Client: Which part of the target does my nanobody cover? It is designed against the Gnk2-homologous domain of Arabidopsis thaliana cysteine-rich receptor-like protein kinase 14.

Target: QECGKTGFFVPQSRYETNRGLLLSSLPSNVSARGGFYNSSIGQGPDRVYALGMCIEGAEPDVCSDCIEYASNLLLDTCLNQTEGLAWPEKRILCMVRYSNSSF

Starting nanobody: QVQLVESGGGLVQTGDSLRLSCAASGRTRLPVTAGWFRQAPGKERELVAAISYSGRRKYYADFAKGRFTISRDNAKNMLYLRMSSLKPEDTAVYYCAANQNAELTIDPEEYEYWGQGTQVTVSS

The two are predicted to dock like this:
Amino acid sequence: QECGKTGFFVPQSRYETNRGLLLSSLPSNVSARGGFYNSSIGQGPDRVYALGMCIEGAEPDVCSDCIEYASNLLLDTCLNQTEGLAWPEKRILCMVRYSNSSF
Amino acid sequence: QVQLVESGGGLVQTGDSLRLSCAASGRTRLPVTAGWFRQAPGKERELVAAISYSGRRKYYADFAKGRFTISRDNAKNMLYLRMSSLKPEDTAVYYCAANQNAELTIDPEEYEYWGQGTQVTVSS
Repeated sequence: QECGKTGFFVPQSRYETNRGLLLSSLPSNVSARGGFYNSSIGQGPDRVYALGMCIEGAEPDVCSDCIEYASNLLLDTCLNQTEGLAWPEKRILCMVRYSNSSF
Repeated sequence: QVQLVESGGGLVQTGDSLRLSCAASGRTRLPVTAGWFRQAPGKERELVAAISYSGRRKYYADFAKGRFTISRDNAKNMLYLRMSSLKPEDTAVYYCAANQNAELTIDPEEYEYWGQGTQVTVSS
């Protein structure tokens, strides 16, 4: 994974809460929409944007599982950065990105 | 690097139950796919069970179906194997293994990380 280097949020902030909620929604939403989903939650400085995607043709359960892994990796390793990107390193079956700026 | 450590092996009698545990050592995280293999003397290492990251997908070898249960606790970074109705033919060294592939596999060559093994011996 890669964590952003230029922006940081305060622990237990609204941004952190919104990041958690949005990332936790990705596994079901990405798999239900054929392997691509972007969305946002919050307003102003607390708004978080996220994207999840799986490779074309991935089975829905495999896609959902991969997105869940990548999302939790970000939550565990990008502790207070406003941006992050994760994927499983050996086979890139999916990726998850979040940011404080739209993309 | 992920390093895996098994525990819970031992000597039991036919019909007993035993629970194996596997922890990722240090500050590492259990990879996407995790599983248990076993190897009896003179035999090749064989898959016992595998589990996906979410736990929603599981695979069991035929000899394990109905008797063994694989589970994981991602918050604790732990993998488990509950073995019940144990038989002498279950005697083997049991290994925890994991890889970053989200698809489950029975092929030991696909697993990147291995524990040192824990001995399970089932007496008649």

Consultant: It covers an acidic helical face, including the target's Asp65, Glu68 and Tyr69, and a nearby loop bearing Lys90 and Arg91. The nanobody's CDR1 and CDR2 meet the helix, while CDR3 also reaches the loop. Numbering is sequential along each chain, with no antibody scheme. However plausible they look, the structures and binding effects are all computed, not measured.

Client: What does Leu30→Thr do in CDR1?

Consultant: Computed binding goes up, so this becomes the working design. Either side chain only grazes the target's Tyr69, which suggests an indirect effect. CDR3 gains contacts, including a hydrogen bond from Asn99 to the target's Lys90, while the binder's Arg29 loses its salt bridge to Asp76.

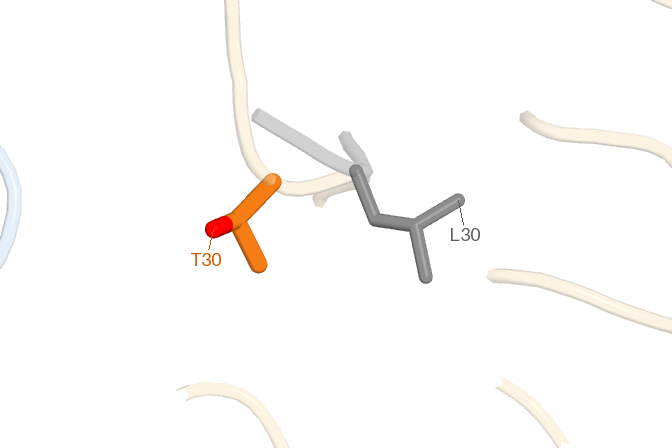
Leu30→Thr, with the old side chain gray and the new one orange; target residues, blue in close-ups, are too distant to appear here. These views use one predicted model apiece and draw its polar contacts as dashes; the text counts only contacts that most of the models share.

Client: And Ala102→Val/Glu112→Asp in CDR3?

Consultant: The pair is predicted to improve binding, and both are kept. Ala102 rests against the target's Cys66, whereas valine also reaches Asp65, Pro88 and Leu93, plausibly filling a largely nonpolar hollow. The shorter Asp112 preserves the salt bridge to the target's Lys90. Neither mutation can be credited separately.

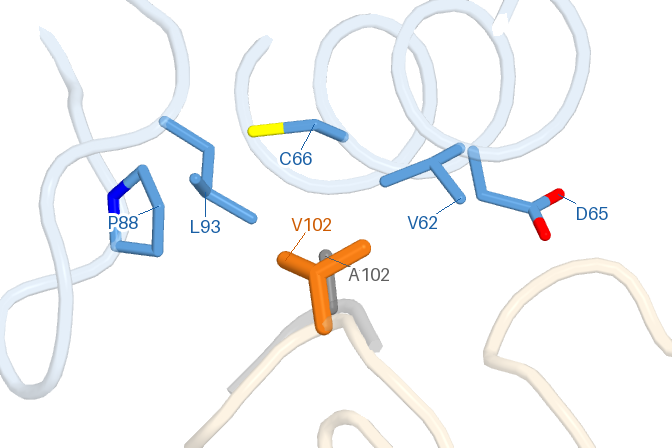
Ala102→Val beside the target's Val62, Asp65, Cys66, Pro88 and Leu93.

Client: How does Ser52→Asn/Val102→Thr fare, in CDR2 and CDR3?

Consultant: It underperforms badly in silico. Asn52 keeps serine's hydrogen bond to the target's Asp65 and presses against it, but the binder's Arg56 and Arg57 lose their salt bridges there. Thr102 retains only Cys66 among valine's partners. Crowding at 52, a hydroxyl in nonpolar surroundings at 102, or both could be responsible.

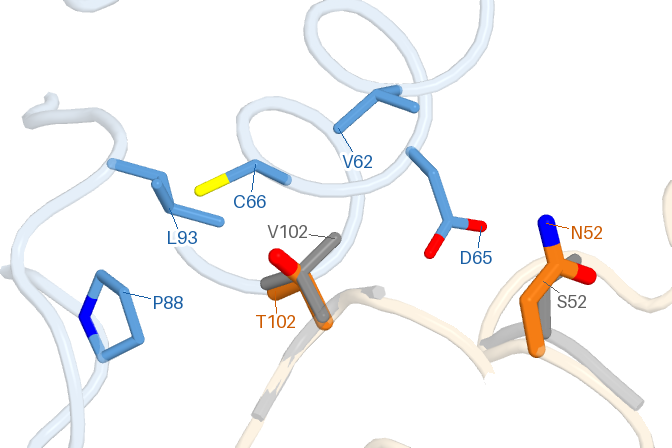
Val102→Thr and Ser52→Asn with the target's Val62, Asp65, Cys66, Pro88 and Leu93.

Client: What about Arg56→Glu in CDR2?

Consultant: Computed binding holds about level, and arginine stays. It hydrogen-bonds to the target's Ser64 and forms salt bridges with Asp65 and Glu68, while glutamate finds no lasting partner. New backbone hydrogen bonds from the binder's Tyr53 and Ser54 to Asp65 may compensate.

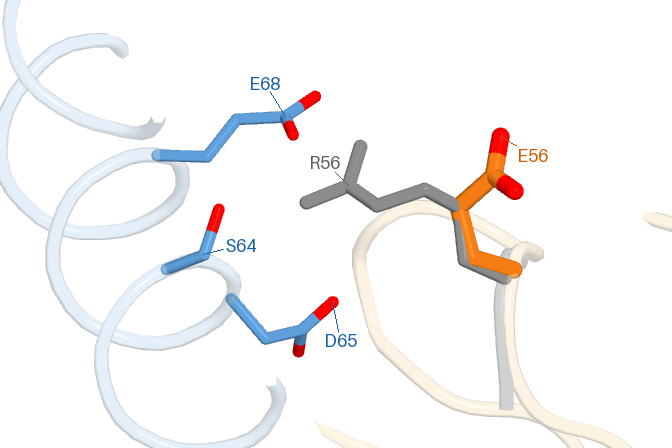
Arg56→Glu near the target's Ser64, Asp65 and Glu68.

Client: What happens with Val32→Ile in CDR1?

Consultant: The predicted effect is positive, and isoleucine joins the working design. Both residues lie against the target's Tyr69. The extra carbon may fit the aromatic ring more snugly, though no new contact appears to confirm that.

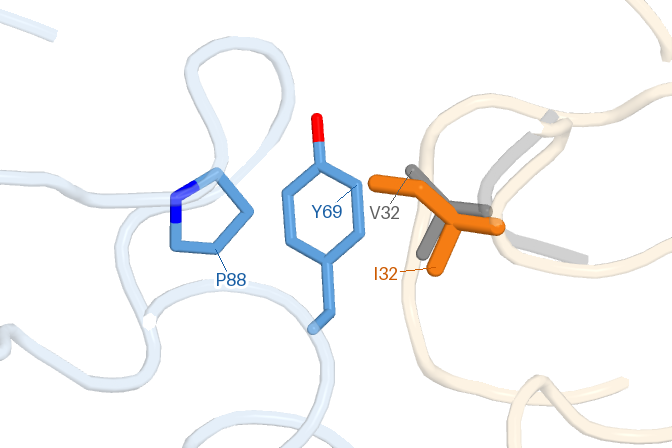
Val32→Ile with the target's Tyr69 and Pro88.

Client: And Glu103→Thr in CDR3?

Consultant: That is expected to reduce affinity sharply. Glutamate forms a salt bridge with the target's Arg91 and leans on Leu93, but threonine scarcely reaches either. The position seems to need length and negative charge, so Glu103 remains.

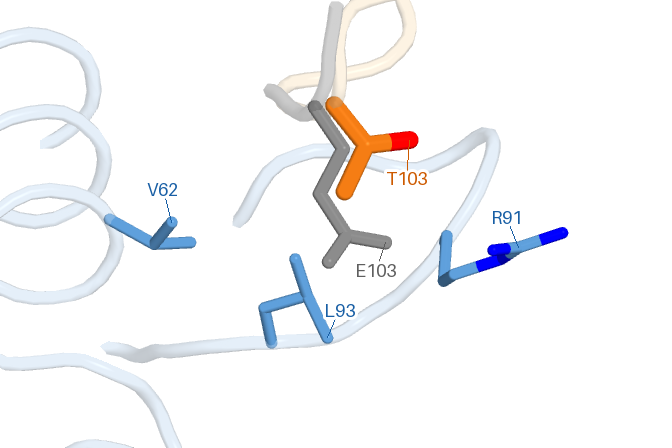
Glu103→Thr near the target's Val62, Arg91 and Leu93.

Client: What does Asp112→Gln do?

Consultant: Computed binding goes down. Aspartate sits against the target's Lys90 in a salt bridge, whereas neutral glutamine only brushes it. Polarity alone apparently cannot replace the charge, and Asp112 is retained.

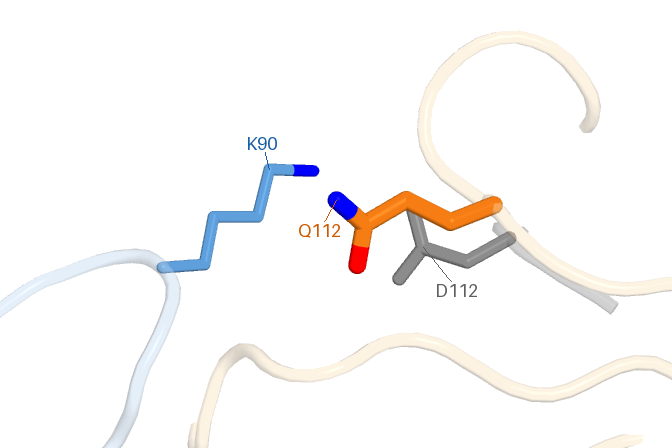
Asp112→Gln beside the target's Lys90.

Client: How about Asn101→Leu/Ile106→Phe, both in CDR3?

Consultant: Predicted binding hardly moves, and neither is adopted. Leu101 settles against the target's Lys90 and Arg91, which asparagine only skims, while position 106 stays clear of the target either way. The binder's Asn99 and Glu110 lose hydrogen bonds to Lys90, perhaps cancelling the added packing.

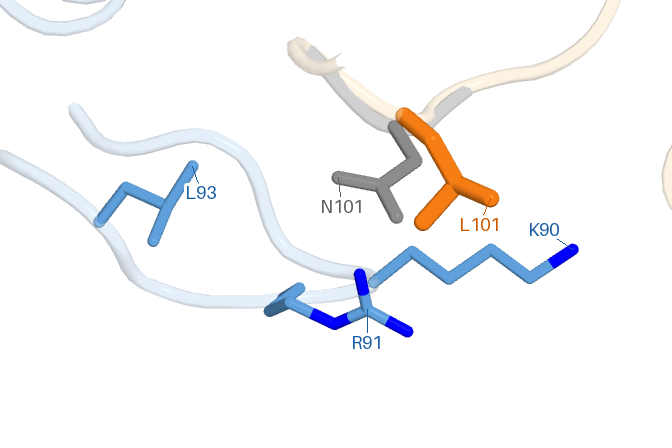
Asn101→Leu with the target's Lys90, Arg91 and Leu93.

Client: And Tyr53→Phe/Asp112→Tyr, in CDR2 and CDR3?

Consultant: This step is predicted to impair binding severely. Phe53 keeps the ring against the target's Glu68 and Tyr69 but, lacking a hydroxyl, loses the hydrogen bond to Asn72. Tyr112 gives up the salt bridge to Lys90, which also loses its hydrogen bonds from the binder's Asn99 and Glu110. How the cost divides between the mutations is unclear.

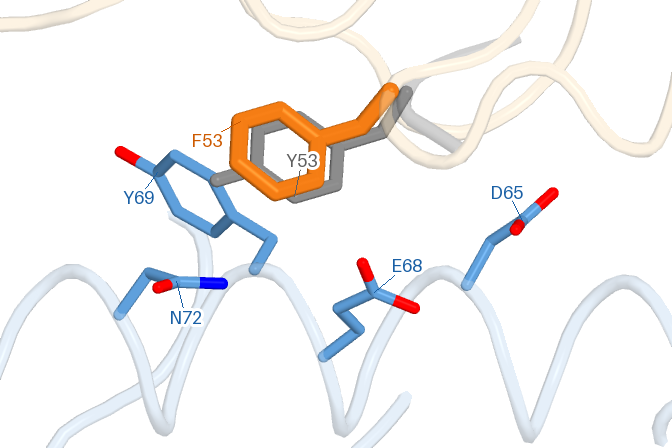
Tyr53→Phe among the target's Asp65, Glu68, Tyr69 and Asn72.

Client: What comes of Asn99→Tyr in CDR3?

Consultant: The predicted effect is strongly negative. Asparagine's hydrogen bond to the target's Lys90 gives way to a glancing contact, and the binder's Val102 loses touch with Asp65 and Pro88. The bulky ring may push CDR3 out of position.

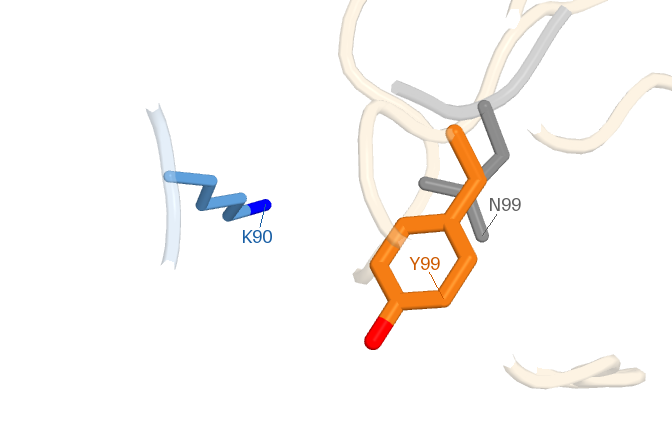
Asn99→Tyr next to the target's Lys90.

Client: What about Ile32→Tyr?

Consultant: Computed binding drops steeply. Isoleucine's contact with the target's Tyr69 disappears, and tyrosine finds no replacement. The binder's Pro31 now meets Tyr69 and Asn72, while its Tyr53 loses both. A ring is probably too large here and rearranges the neighboring loops, so Ile32 stays.

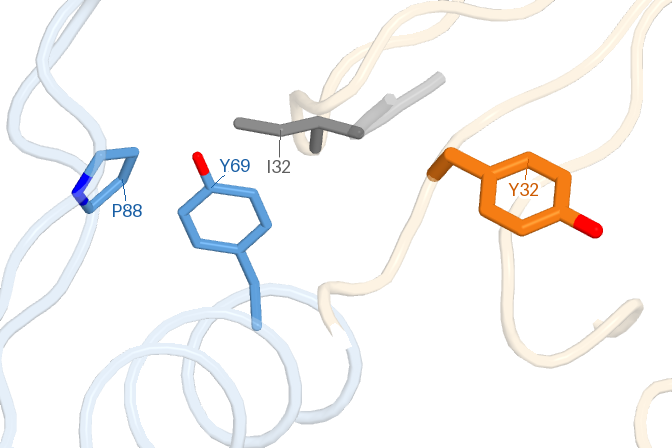
Ile32→Tyr with the target's Tyr69 and Pro88.

Client: How does Ser54→Lys do in CDR2?

Consultant: It underperforms in silico by a wide margin. Serine's hydrogen bond to the target's Asp65 is exchanged for packing and a salt bridge with Glu68. That looks reasonable on an acidic helix, so the contacts do not fully explain the drop. A short, well-placed hydroxyl may be worth more than a flexible charge.

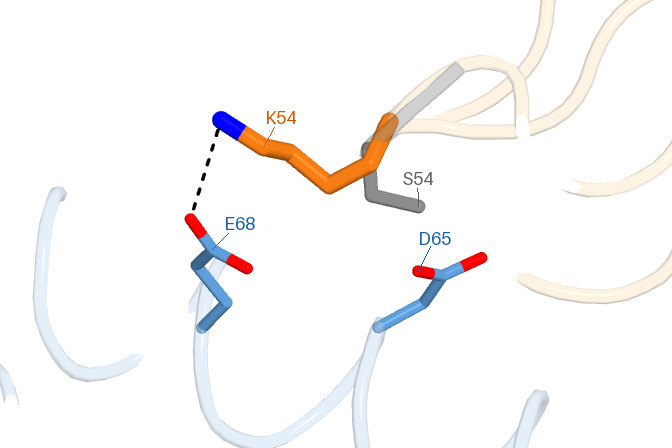
Ser54→Lys beside the target's Asp65 and Glu68.

Client: And Arg56→Lys/Asn99→Phe?

Consultant: Together they are expected to reduce affinity greatly. Lys56 fails to keep arginine's salt bridges to the target's Asp65 and Glu68. Phe99 lies against Lys90 without asparagine's hydrogen bond, and the binder's Val102 parts from Asp65 and Pro88, as it does with tyrosine at 99.

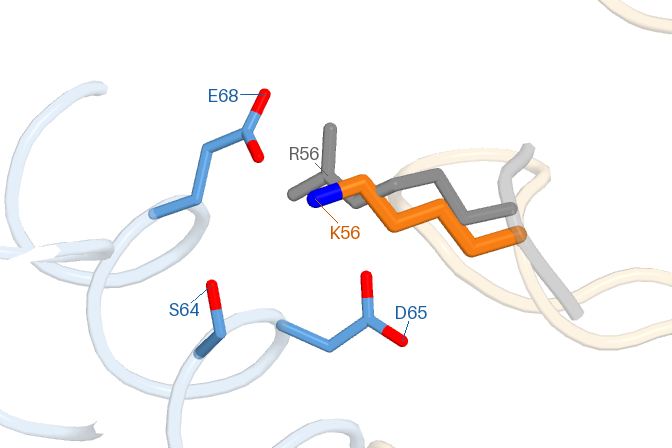
Arg56→Lys near the target's Ser64, Asp65 and Glu68.

Client: What does Arg56→Lys do alone?

Consultant: The predicted effect is about neutral, and the working design stays as it is. The same salt bridges vanish, while the binder's Ser54 gains a backbone hydrogen bond to Asp65. Arginine's contacts again seem dispensable, which points to Phe99 as the main liability in the previous step.

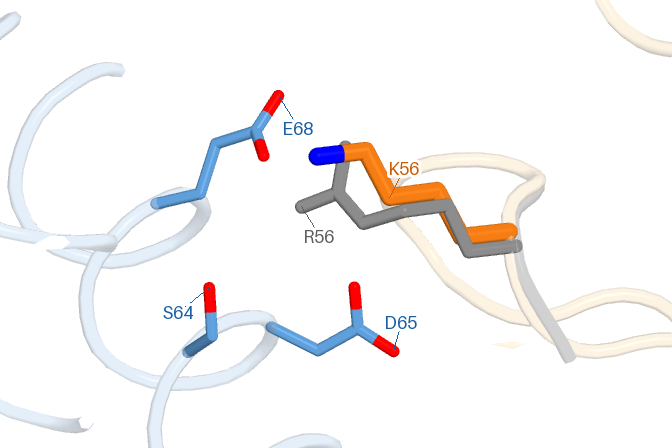
Arg56→Lys as a single mutation, with the target's Ser64, Asp65 and Glu68.

Client: And Asp112→Ser?

Consultant: It is predicted to impair binding. Serine makes only faint contact with the target's Lys90, and the salt bridge is gone. With small and larger neutral residues both falling short, charge looks like the key property, and aspartate stays.

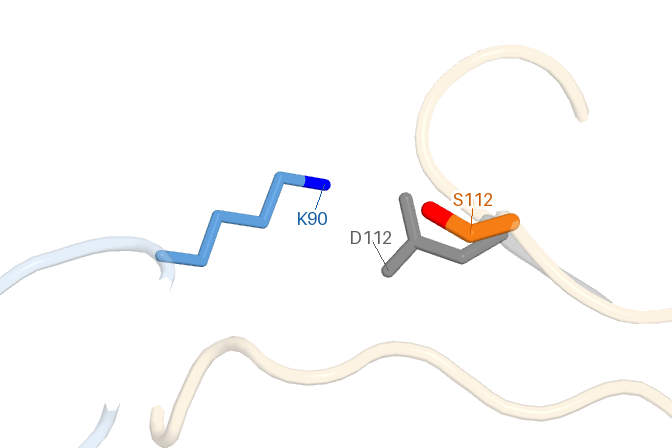
Asp112→Ser beside the target's Lys90.

Client: What about Pro31→Ile/Ser52→Gly, in CDR1 and CDR2?

Consultant: This combination outperforms the working design in silico and replaces it. Ile31 grazes the target's Tyr69, where proline has no lasting contact. Gly52 gives up serine's hydrogen bond to Asp65, but the binder's Tyr53 backbone makes one instead, and its Arg29 gains a backbone hydrogen bond to Tyr69 and contact with Thr77. Removing proline's constraint and serine's side chain may let the loops settle onto the helix, though their shares cannot be separated. The predicted gain comes despite Asn99 and Glu110 losing their hydrogen bonds to the target's Lys90.

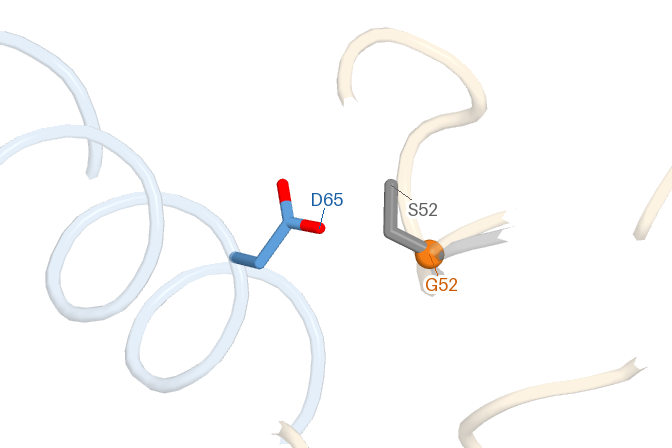
Ser52→Gly next to the target's Asp65.

Client: How does Gly52→Leu fare?

Consultant: Computed binding goes down a long way, so glycine stays. Leucine presses on the target's Asp65, which glycine hardly meets, and the binder's Tyr53 loses its hydrogen bonds to Asp65 and Asn72 along with its contact with Glu68. Bulk here probably wedges CDR2 away from the helix, consistent with the earlier step containing Asn52.

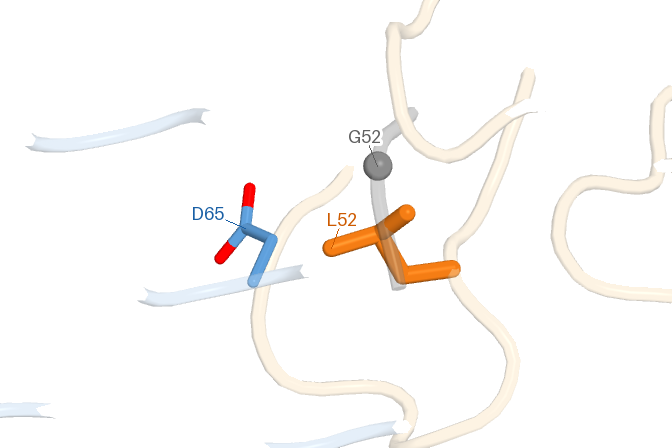
Gly52→Leu against the target's Asp65.

Client: Which design comes out best overall?

Consultant: The one carrying Leu30→Thr/Pro31→Ile/Val32→Ile/Ser52→Gly/Ala102→Val/Glu112→Asp. It far outperforms the starting nanobody in silico, and its interface is predicted with confidence.

Final nanobody: QVQLVESGGGLVQTGDSLRLSCAASGRTRTIITAGWFRQAPGKERELVAAIGYSGRRKYYADFAKGRFTISRDNAKNMLYLRMSSLKPEDTAVYYCAANQNVELTIDPEEYDYWGQGTQVTVSS

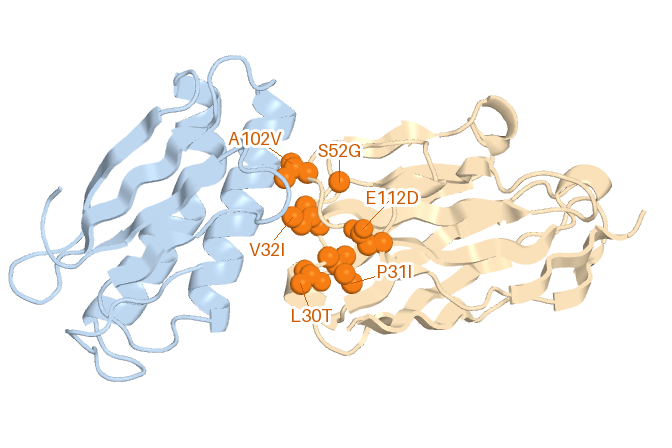
The final complex, with the target pale blue, the binder pale orange and side chains that differ from the start as orange spheres.

Client: So what does this target want from a binder?

Consultant: Along the helix, the predictions favor a close fit. That means a branched aliphatic residue at binder position 32 against the target's Tyr69, very little bulk at 52, and serine at 54 hydrogen-bonding to Asp65. Tyr53 lies across the target's Glu68 and Tyr69 and bonds to Asn72, although its hydroxyl is never tested alone. The binder's Arg29 covers the region around Asp76, and Thr30 appears to help indirectly.

In CDR3, they favor a compact nonpolar residue at 102 among the target's Val62, Cys66, Pro88 and Leu93, supported only by paired mutations, and acidic residues at 103 and 112 facing Arg91 and Lys90. Binder position 56 tolerates change despite its salt bridges. The predictions argue against aromatic rings at 32 or 99, a large side chain at 52, lysine at 54, and losing the negative charge at 103 or 112.